Target, a replication protein from Sedimentibacter (possibly one domain of it): MAAFRKIDIRYWQDGYILSITYKEKCFYIYLMTNSKTAQCGIFELPKKIIEVELGLDKDDIELLLKKFINDKKILYSEGTNEIMIINWIKYNGSMSPKVIERVISELKSVKNKEFVEKYLDLSNALGYKINRAMVIDDTSVDTEQKKN

Starting design, a 66-residue minibinder: SSPEDIRYARLQLMYQMKLSLANNPDKSPDEVFARIMKELGPLFAPLTPEEKQESKERGEALYRAQ

Folding the sequences together gives this model.
């Protein structure tokens, strides 16, 4: 439909967004608008792709990712090169059956199943109807989560 | 705004231009640029008109090169 991803006007008025630097604002917008983004807000984004697309060196990217991880805005999976935008579903979620079907399909493809578990917790808290069984194989190790 | 902030804003504008042209092949660069300024204008406020034009042109060039 729209070929340009809209940024909610509330983004520019958010207290957190007002508190971060221009470099940080630019990076966060990139994370929300790049060609790898998925409907569920979890997608593969290798750091090398970020280097190429933004022309930033590796050290800059590491600092920016660390900043947003520390601020609990994203998670990054080094082993799978996947990123999760934590508040994605809050601002981009839809109760549409077609959107939910797409989200379920995308979640099945996510390699880091801890990100899928986090998504399910957040979506359930927001009232979305996406079961763990719809997106994770029953061989999952959810009974082991208490050992930490 | 620091020179580093200006550099990053220019890179982001270049990227948004490239991305938006790819997603809107039936739109002119001027139409795409106008939309970017409407939707993301606050992000690019530190850039001079010359810096915006340069970033726009760099984004167009990257789009054509792919």
């Amino acid at each position: 439909m729209a070929a340009f991803r809209k940024i909610d006007i509330r983004y520019w008025q958010d207290g957190y967004i007002l508190s971060i630097t221009y470099k940080e604002k630019c990076f966060y917008i990139y994370l929300m608008t790049n060609s790898k983004t998925a409907q569920c807000g979890i997608f593969e984004l290798p750091k090398k792709i970020i280097e190429v697309e933004l022309g930033l060196d590796k050290d800059d990217i590491e600092l920016l990712l660390k900043k947003f991880i520390n601020d609990k805005k994203i998670l990054y999976s080094e082993g799978t090169n996947e990123i999760m935008i934590i508040n994605w579903i809050k601002y981009n979620g839809s109760m549409s059956p077609k959107v939910i079907e797409r989200v379920i399909s995308e979640l099945k493809s996510v390699k880091n199943k801890e990100f899928v578990e986090k998504y399910l917790d957040l979506s359930n808290a927001l009232g979305y109807k996406i079961n763990r069984a719809m997106v994770i194989d029953d061989t999952s190790v959810d009974t082991e989560q208490k050992k930490n | 705004s620091s020179p580093e902030d200006i550099r990053y804003a220019r890179l982001q504008l270049m990227y948004q231009m490239k991305l938006s042209l790819a997603n809107n092949p039936d739109k002119s660069p001027d139409e795409v640029f106008a939309r970017i300024m409407k939707e993301l204008g606050p992000l690019f406020a530190p850039l001079t008109p010359e810096e915006k034009q340069e970033s726009k042109e760099r984004g167009e060039a990257l789009y054509r090169a792919q």

The site is largely a helical surface of the target, including Trp12, Tyr22, Lys23, Cys26, Ile29 and Leu54, bordered by loop residues such as Phe4, Ile7, Gly55 and Leu56. The binder meets it with two helices and nearby loops. Every structure and outcome here is a computer prediction, not a measurement. Each design is compared with the template, the best design so far, which at first is the starting sequence.

## Design 1

Q: What happens with D5E in helix 1 and A45E in the loop after helix 2?

A: Predicted binding is reduced. Binder Asp5 rests against target Tyr22, while binder Ala45 has no lasting contact. With glutamate at both positions, the model cannot place the binder reliably, and neither swap can be singled out.

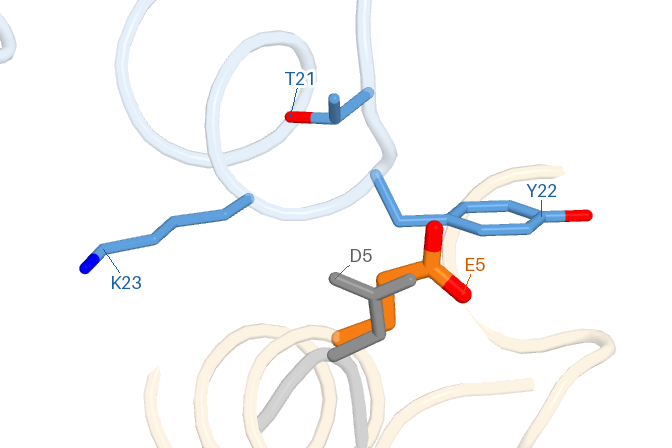
D5E overlaid on the template's pose near target Tyr22 and Lys23, with the old side chain gray, the new one orange and target residues blue. The close-ups each come from a single predicted structure, whose polar contacts are dashed; some don't hold up in repeat predictions, and the text doesn't count them.

## Design 2

Q: How do A9F and N23R, both in helix 1, fare?

A: Computed binding goes down, and the pose becomes uncertain. Binder Ala9 only grazes target Cys26, whereas binder Asn23 lies against target Ala3 and hydrogen-bonds to its backbone. Both replacements are larger, so crowding or loss of that bond could be responsible.

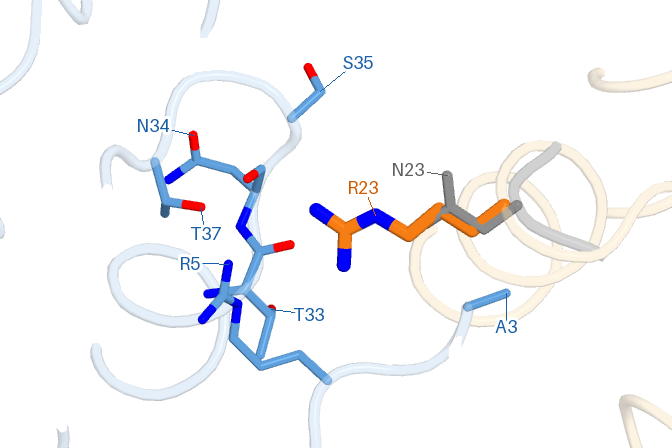
N23R overlaid on the template's pose near target Ala3, Arg5 and Asn34.

## Design 3

Q: What about D5Y with Q16H, also in helix 1?

A: This design is less likely to bind, by the model. The swaps put rings in place of Asp5, beside target Tyr22, and Gln16, which hydrogen-bonds to target Thr33. No dependable structure emerges to show which matters.

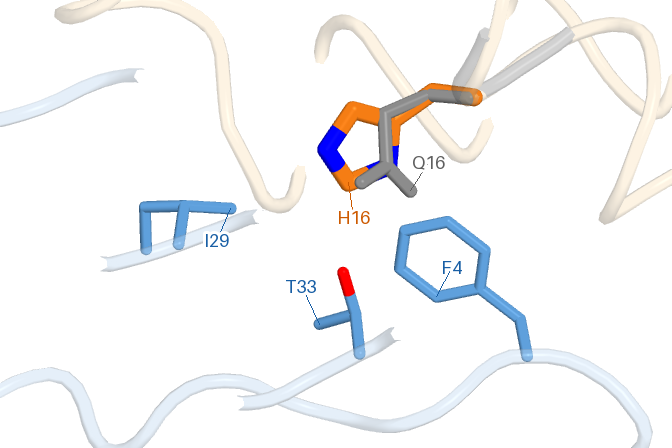
Q16H overlaid on the template's pose near target Phe4, Ile29 and Thr33.

## Design 4

Q: What does Y8F, removing a hydroxyl from helix 1, do?

A: Predicted binding is essentially unchanged. Binder Tyr8 sits against target Lys23, Cys26 and Leu56. Phenylalanine keeps the Lys23 and Leu56 contacts but loses Cys26, and binder Tyr15 loses touch with target Asn34. The hydroxyl appears dispensable, though the template keeps tyrosine.

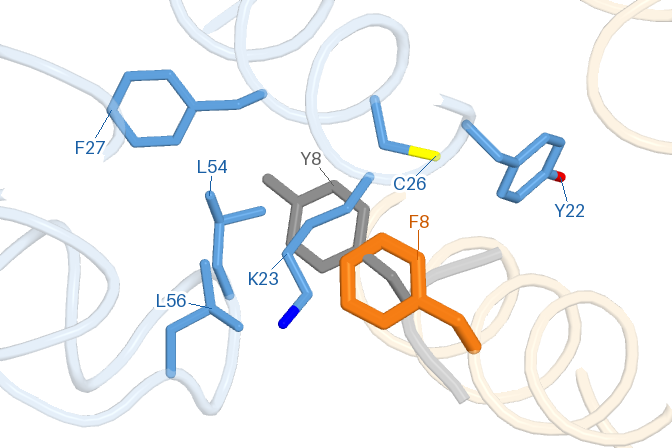
Y8F beside target Lys23, Cys26 and Leu56.

## Design 5

Q: How does E4W in helix 1 work with P42V in helix 2?

A: The pair lowers predicted binding and leaves the placement unresolved. Binder Glu4 forms a salt bridge with target Lys23, though it also lies near the like-charged target Asp60. Binder Pro42 leans on target Trp12. Losing the bridge or altering that fit could explain the drop.

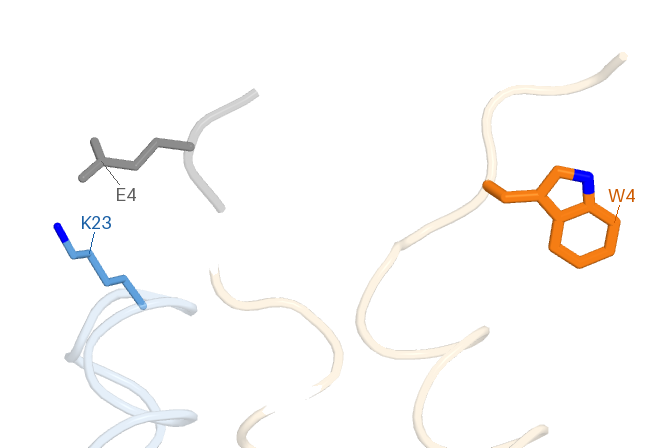
E4W overlaid on the template's pose near target Lys23.

## Design 6

Q: What follows from L11M in helix 1?

A: Computed binding holds about level. Binder Leu11 just brushes target Leu54 and Gly55, and the more flexible methionine settles against Leu54. The closer contact brings no clear gain, so the swap is not kept.

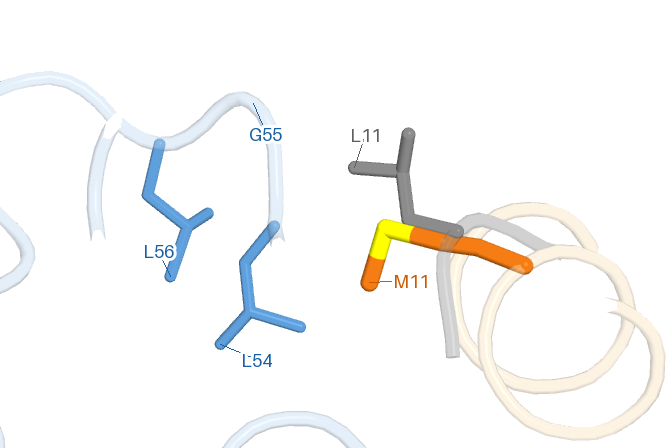
L11M beside target Leu54, Gly55 and Leu56.

## Design 7

Q: What does D5V do on its own?

A: Predicted binding is reduced, with no trustworthy pose. Binder Asp5 contacts target Tyr22, yet a hydrophobic valine is no substitute. Every design that replaces Asp5 has fared worse, which may reflect a preference for a short, polar side chain, but only this one isolates the position.

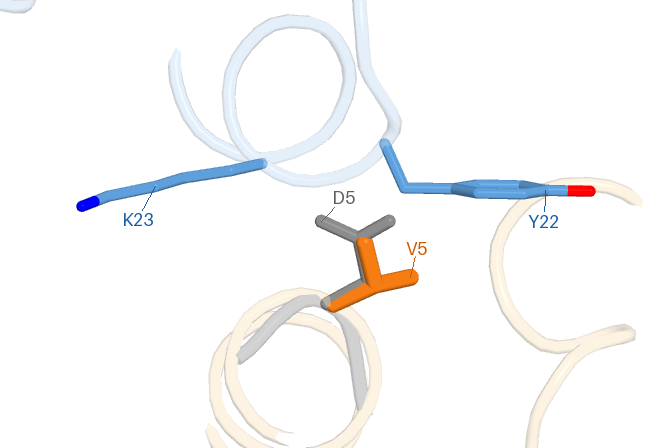
D5V overlaid on the template's pose near target Tyr22 and Lys23.

## Design 8

Q: And Y8R in helix 1?

A: By the model, binding becomes less likely, and the binder finds no settled position. Arginine replaces the ring lying against target Lys23, Cys26 and Leu56. Since phenylalanine is tolerated, this spot probably suits an uncharged ring better than a positive charge beside a lysine.

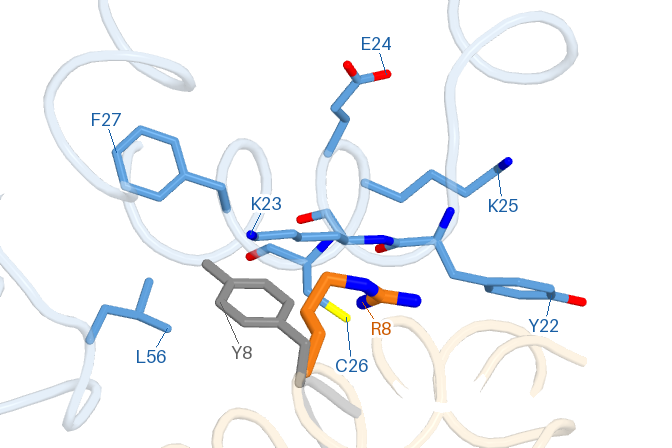
Y8R overlaid on the template's pose near target Lys23, Cys26 and Leu56.

## Design 9

Q: How does Q12R, one helical turn along, fare?

A: Computed binding goes down. Binder Gln12 touches target Cys26, and with arginine the complex cannot be modelled with confidence. A charge may be costly here, among largely nonpolar target side chains.

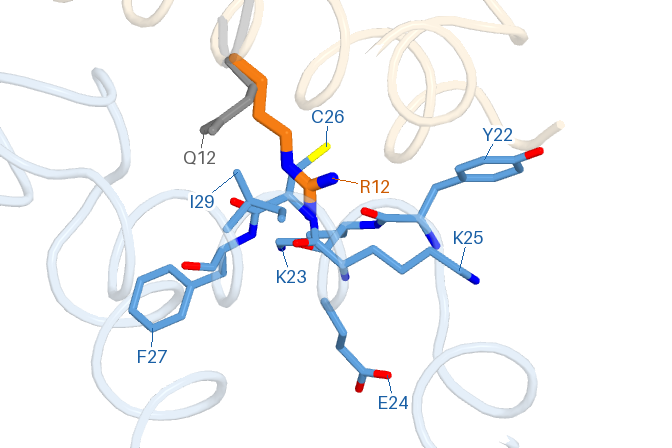
Q12R overlaid on the template's pose near target Cys26, Phe27 and Ile29.

## Design 10

Q: What comes of Y15S in helix 1 with R35N in helix 2?

A: Predicted binding falls, and no clear pose remains. Binder Tyr15 spans target Tyr30, Asn34 and Glu53 and hydrogen-bonds to the backbone of target Ser35. Binder Arg35 lies along target Phe4. Both swaps shorten a contacting side chain, so lost surface is a plausible cause.

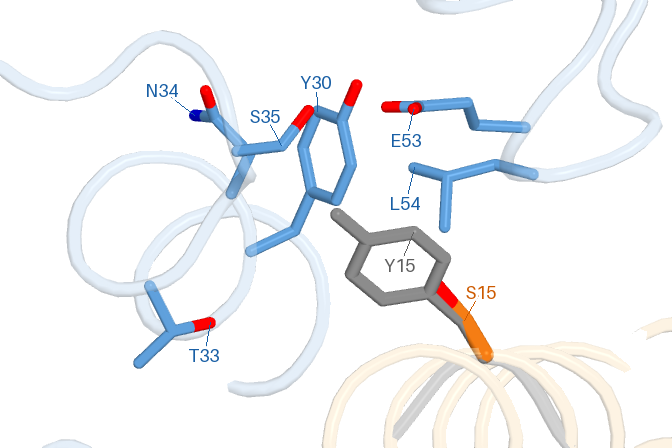
Y15S overlaid on the template's pose near target Tyr30, Asn34, Ser35 and Glu53.

## Design 11

Q: What if L11M is joined by L19R in helix 1?

A: The model makes this design less likely to bind and cannot position it firmly. Binder Leu11 skims target Leu54 and Gly55, and binder Leu19 skims target Thr33 and Ser35. Because L11M alone is neutral, suspicion falls on the long, charged Arg19, by itself or in combination.

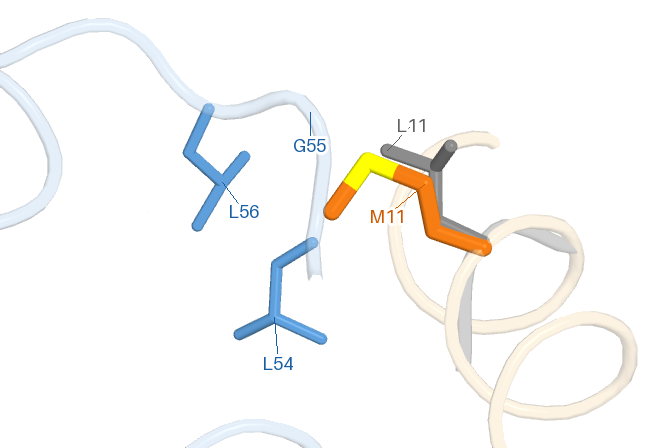
L11M overlaid on the template's pose near target Leu54, Gly55 and Leu56.

## Design 12

Q: How about Y15T in helix 1 with L43M in helix 2?

A: Predicted binding is reduced, and the arrangement is left in doubt. Threonine removes the broad ring of binder Tyr15, while methionine replaces a leucine nestled among target Trp12, Lys25, Cys26 and Ile29. Both designs that shrink Tyr15 do worse, but each carries a second swap.

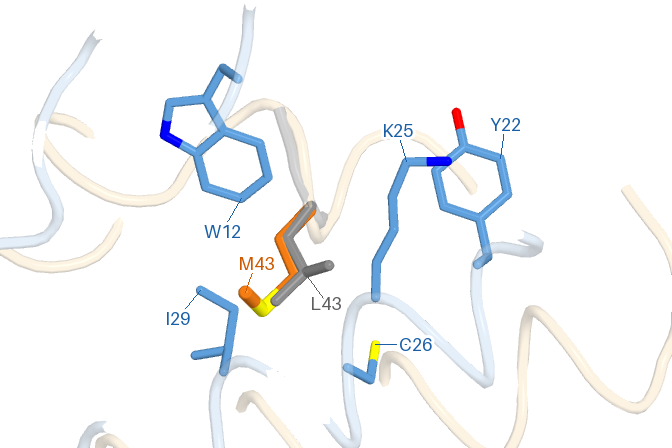
L43M overlaid on the template's pose near target Trp12, Lys25, Cys26 and Ile29.

## Design 13

Q: What do L11Y in helix 1 and P46W in the loop do together?

A: Computed binding drops, without a reliable pose. Binder Leu11 sits at the edge of target Leu54 and Gly55, and binder Pro46 meets target Tyr22. Either large aromatic replacement might be too bulky.

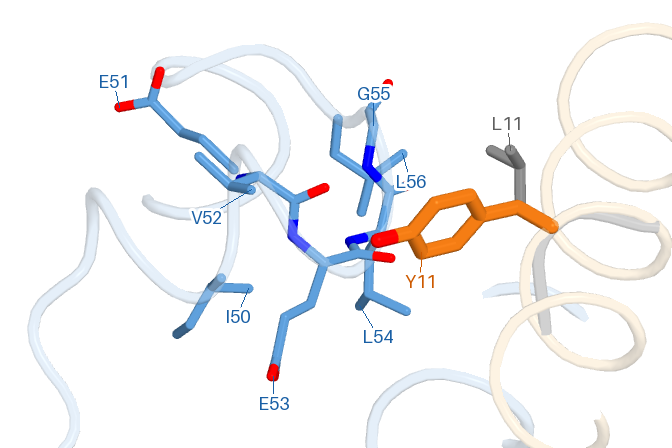
L11Y overlaid on the template's pose near target Leu54, Gly55 and Leu56.

## Design 14

Q: What is the effect of R7L in helix 1?

A: It reduces predicted binding and leaves the placement uncertain. Binder Arg7 hydrogen-bonds to the backbone of target Gly55. A leucine side chain cannot make that bond, which probably helps hold this template in position.

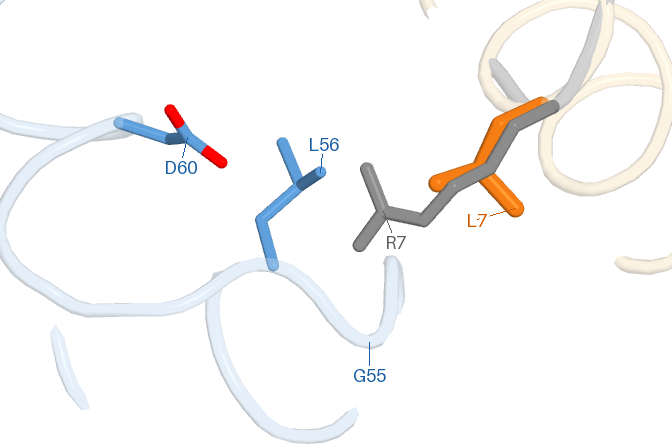
R7L overlaid on the template's pose near target Gly55, Leu56 and Asp60.

## Design 15

Q: How does S20A in helix 1 turn out?

A: Predicted binding stays about the same. Binder Ser20 hardly reaches target Phe4, while alanine rests against it. A methyl group suits an aromatic neighbour but seems to add too little to matter, and the template stands.

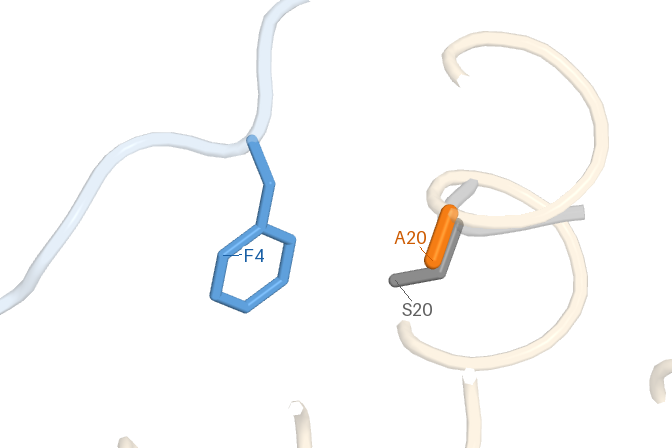
S20A beside target Phe4.

## Design 16

Q: What happens with Q12Y in helix 1 and E39V in helix 2?

A: Predicted binding is greatly improved, and this design becomes the template. Where Gln12 simply touched target Cys26, binder Tyr12 lies against Cys26 and Leu54 and hydrogen-bonds to the Cys26 backbone. Where Glu39 met target Phe4, binder Val39 reaches both Phe4 and Ile7. Both swaps plausibly give nonpolar target surface a better partner, but neither is tested alone.

The pose also shifts. Binder Tyr15 gains target Gly55 and leaves target Asn34, and binder Leu19 gains target Glu53. The salt bridge from binder Glu4 to target Lys23 disappears, as does the hydrogen bond from binder Gln16 to target Thr33, so neither seems essential in this arrangement.

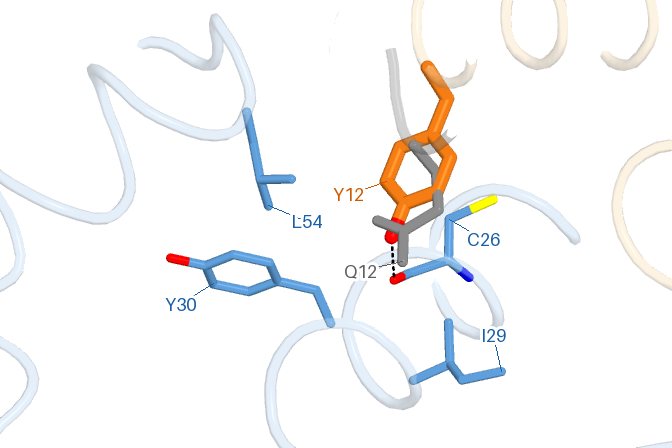
Q12Y beside target Cys26, Ile29, Tyr30 and Leu54.

## Design 17

Q: What does F44Y, adding a hydroxyl in helix 2, do?

A: Computed binding goes down sharply, and the model no longer settles on a pose. Binder Phe44 makes only glancing contact with target Tyr22, which does not explain so large a loss. The hydroxyl might disturb the binder's own packing.

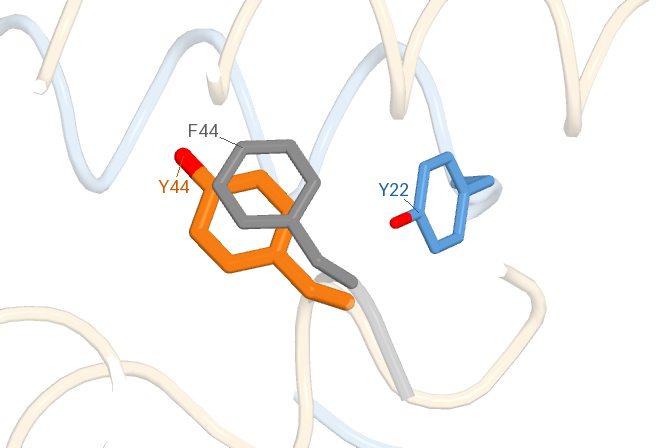
F44Y beside target Tyr22.

## Design 18

Q: How does P46L in the loop fare?

A: Predicted binding is improved, and the swap is kept. In the shifted template, binder Pro46 has no consistent target contact, whereas leucine reaches target Tyr22. A medium-sized hydrophobic side chain probably covers that ring well. The earlier tryptophan came with another swap on a different template, so it sets no firm size limit.

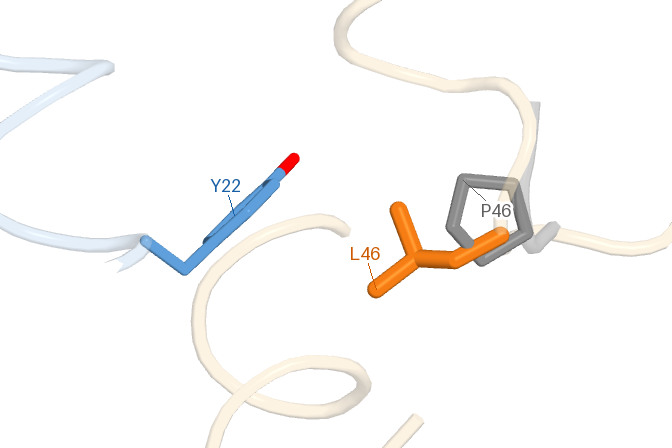
P46L beside target Tyr22.

## What the target wants

The best design carries Q12Y, E39V and P46L. Its interface is modelled with confidence, and its predicted binding is far better than the starting design's.

Final sequence: SSPEDIRYARLYLMYQMKLSLANNPDKSPDEVFARIMKVLGPLFALLTPEEKQESKERGEALYRAQ

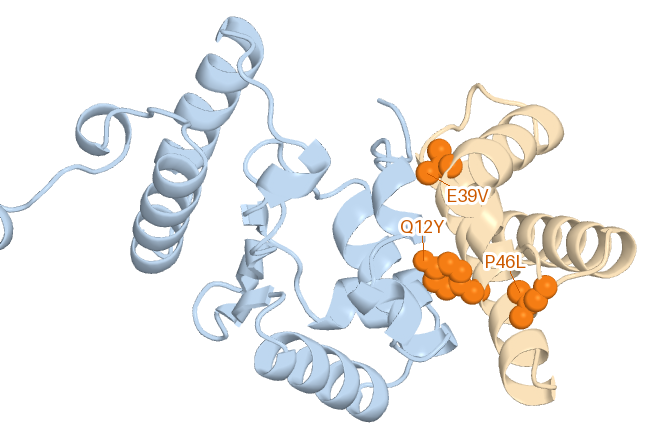
The final complex, with the target pale blue, the binder pale orange and the side chains that differ from the start as orange spheres.

On helix 1, the predictions favor aromatic side chains. Binder position 8 takes tyrosine or phenylalanine against target Lys23 and Leu56. Binder Tyr12 covers target Cys26 and Leu54 while making a backbone hydrogen bond, and binder Tyr15 meets target Leu54 and Gly55.

On helix 2 and the following loop, they favor mostly hydrophobic side chains. Binder Ile36, Val39 and Leu40 gather around target Phe4, whose backbone hydrogen-bonds to binder Arg35. Binder Pro42 and Leu43 cover target Trp12, with Leu43 also reaching target Cys26 and Ile29. Target Tyr22 is surrounded by binder Asp5, Tyr8, Ala9, Leu43 and Leu46.

The predictions argue most strongly against tyrosine at binder position 44. On the starting template, they also disfavor arginine at 8 or 12, valine at 5 and leucine at 7. Shrinking Tyr15 and placing arginine at 19 look risky too, though both are seen only alongside other swaps.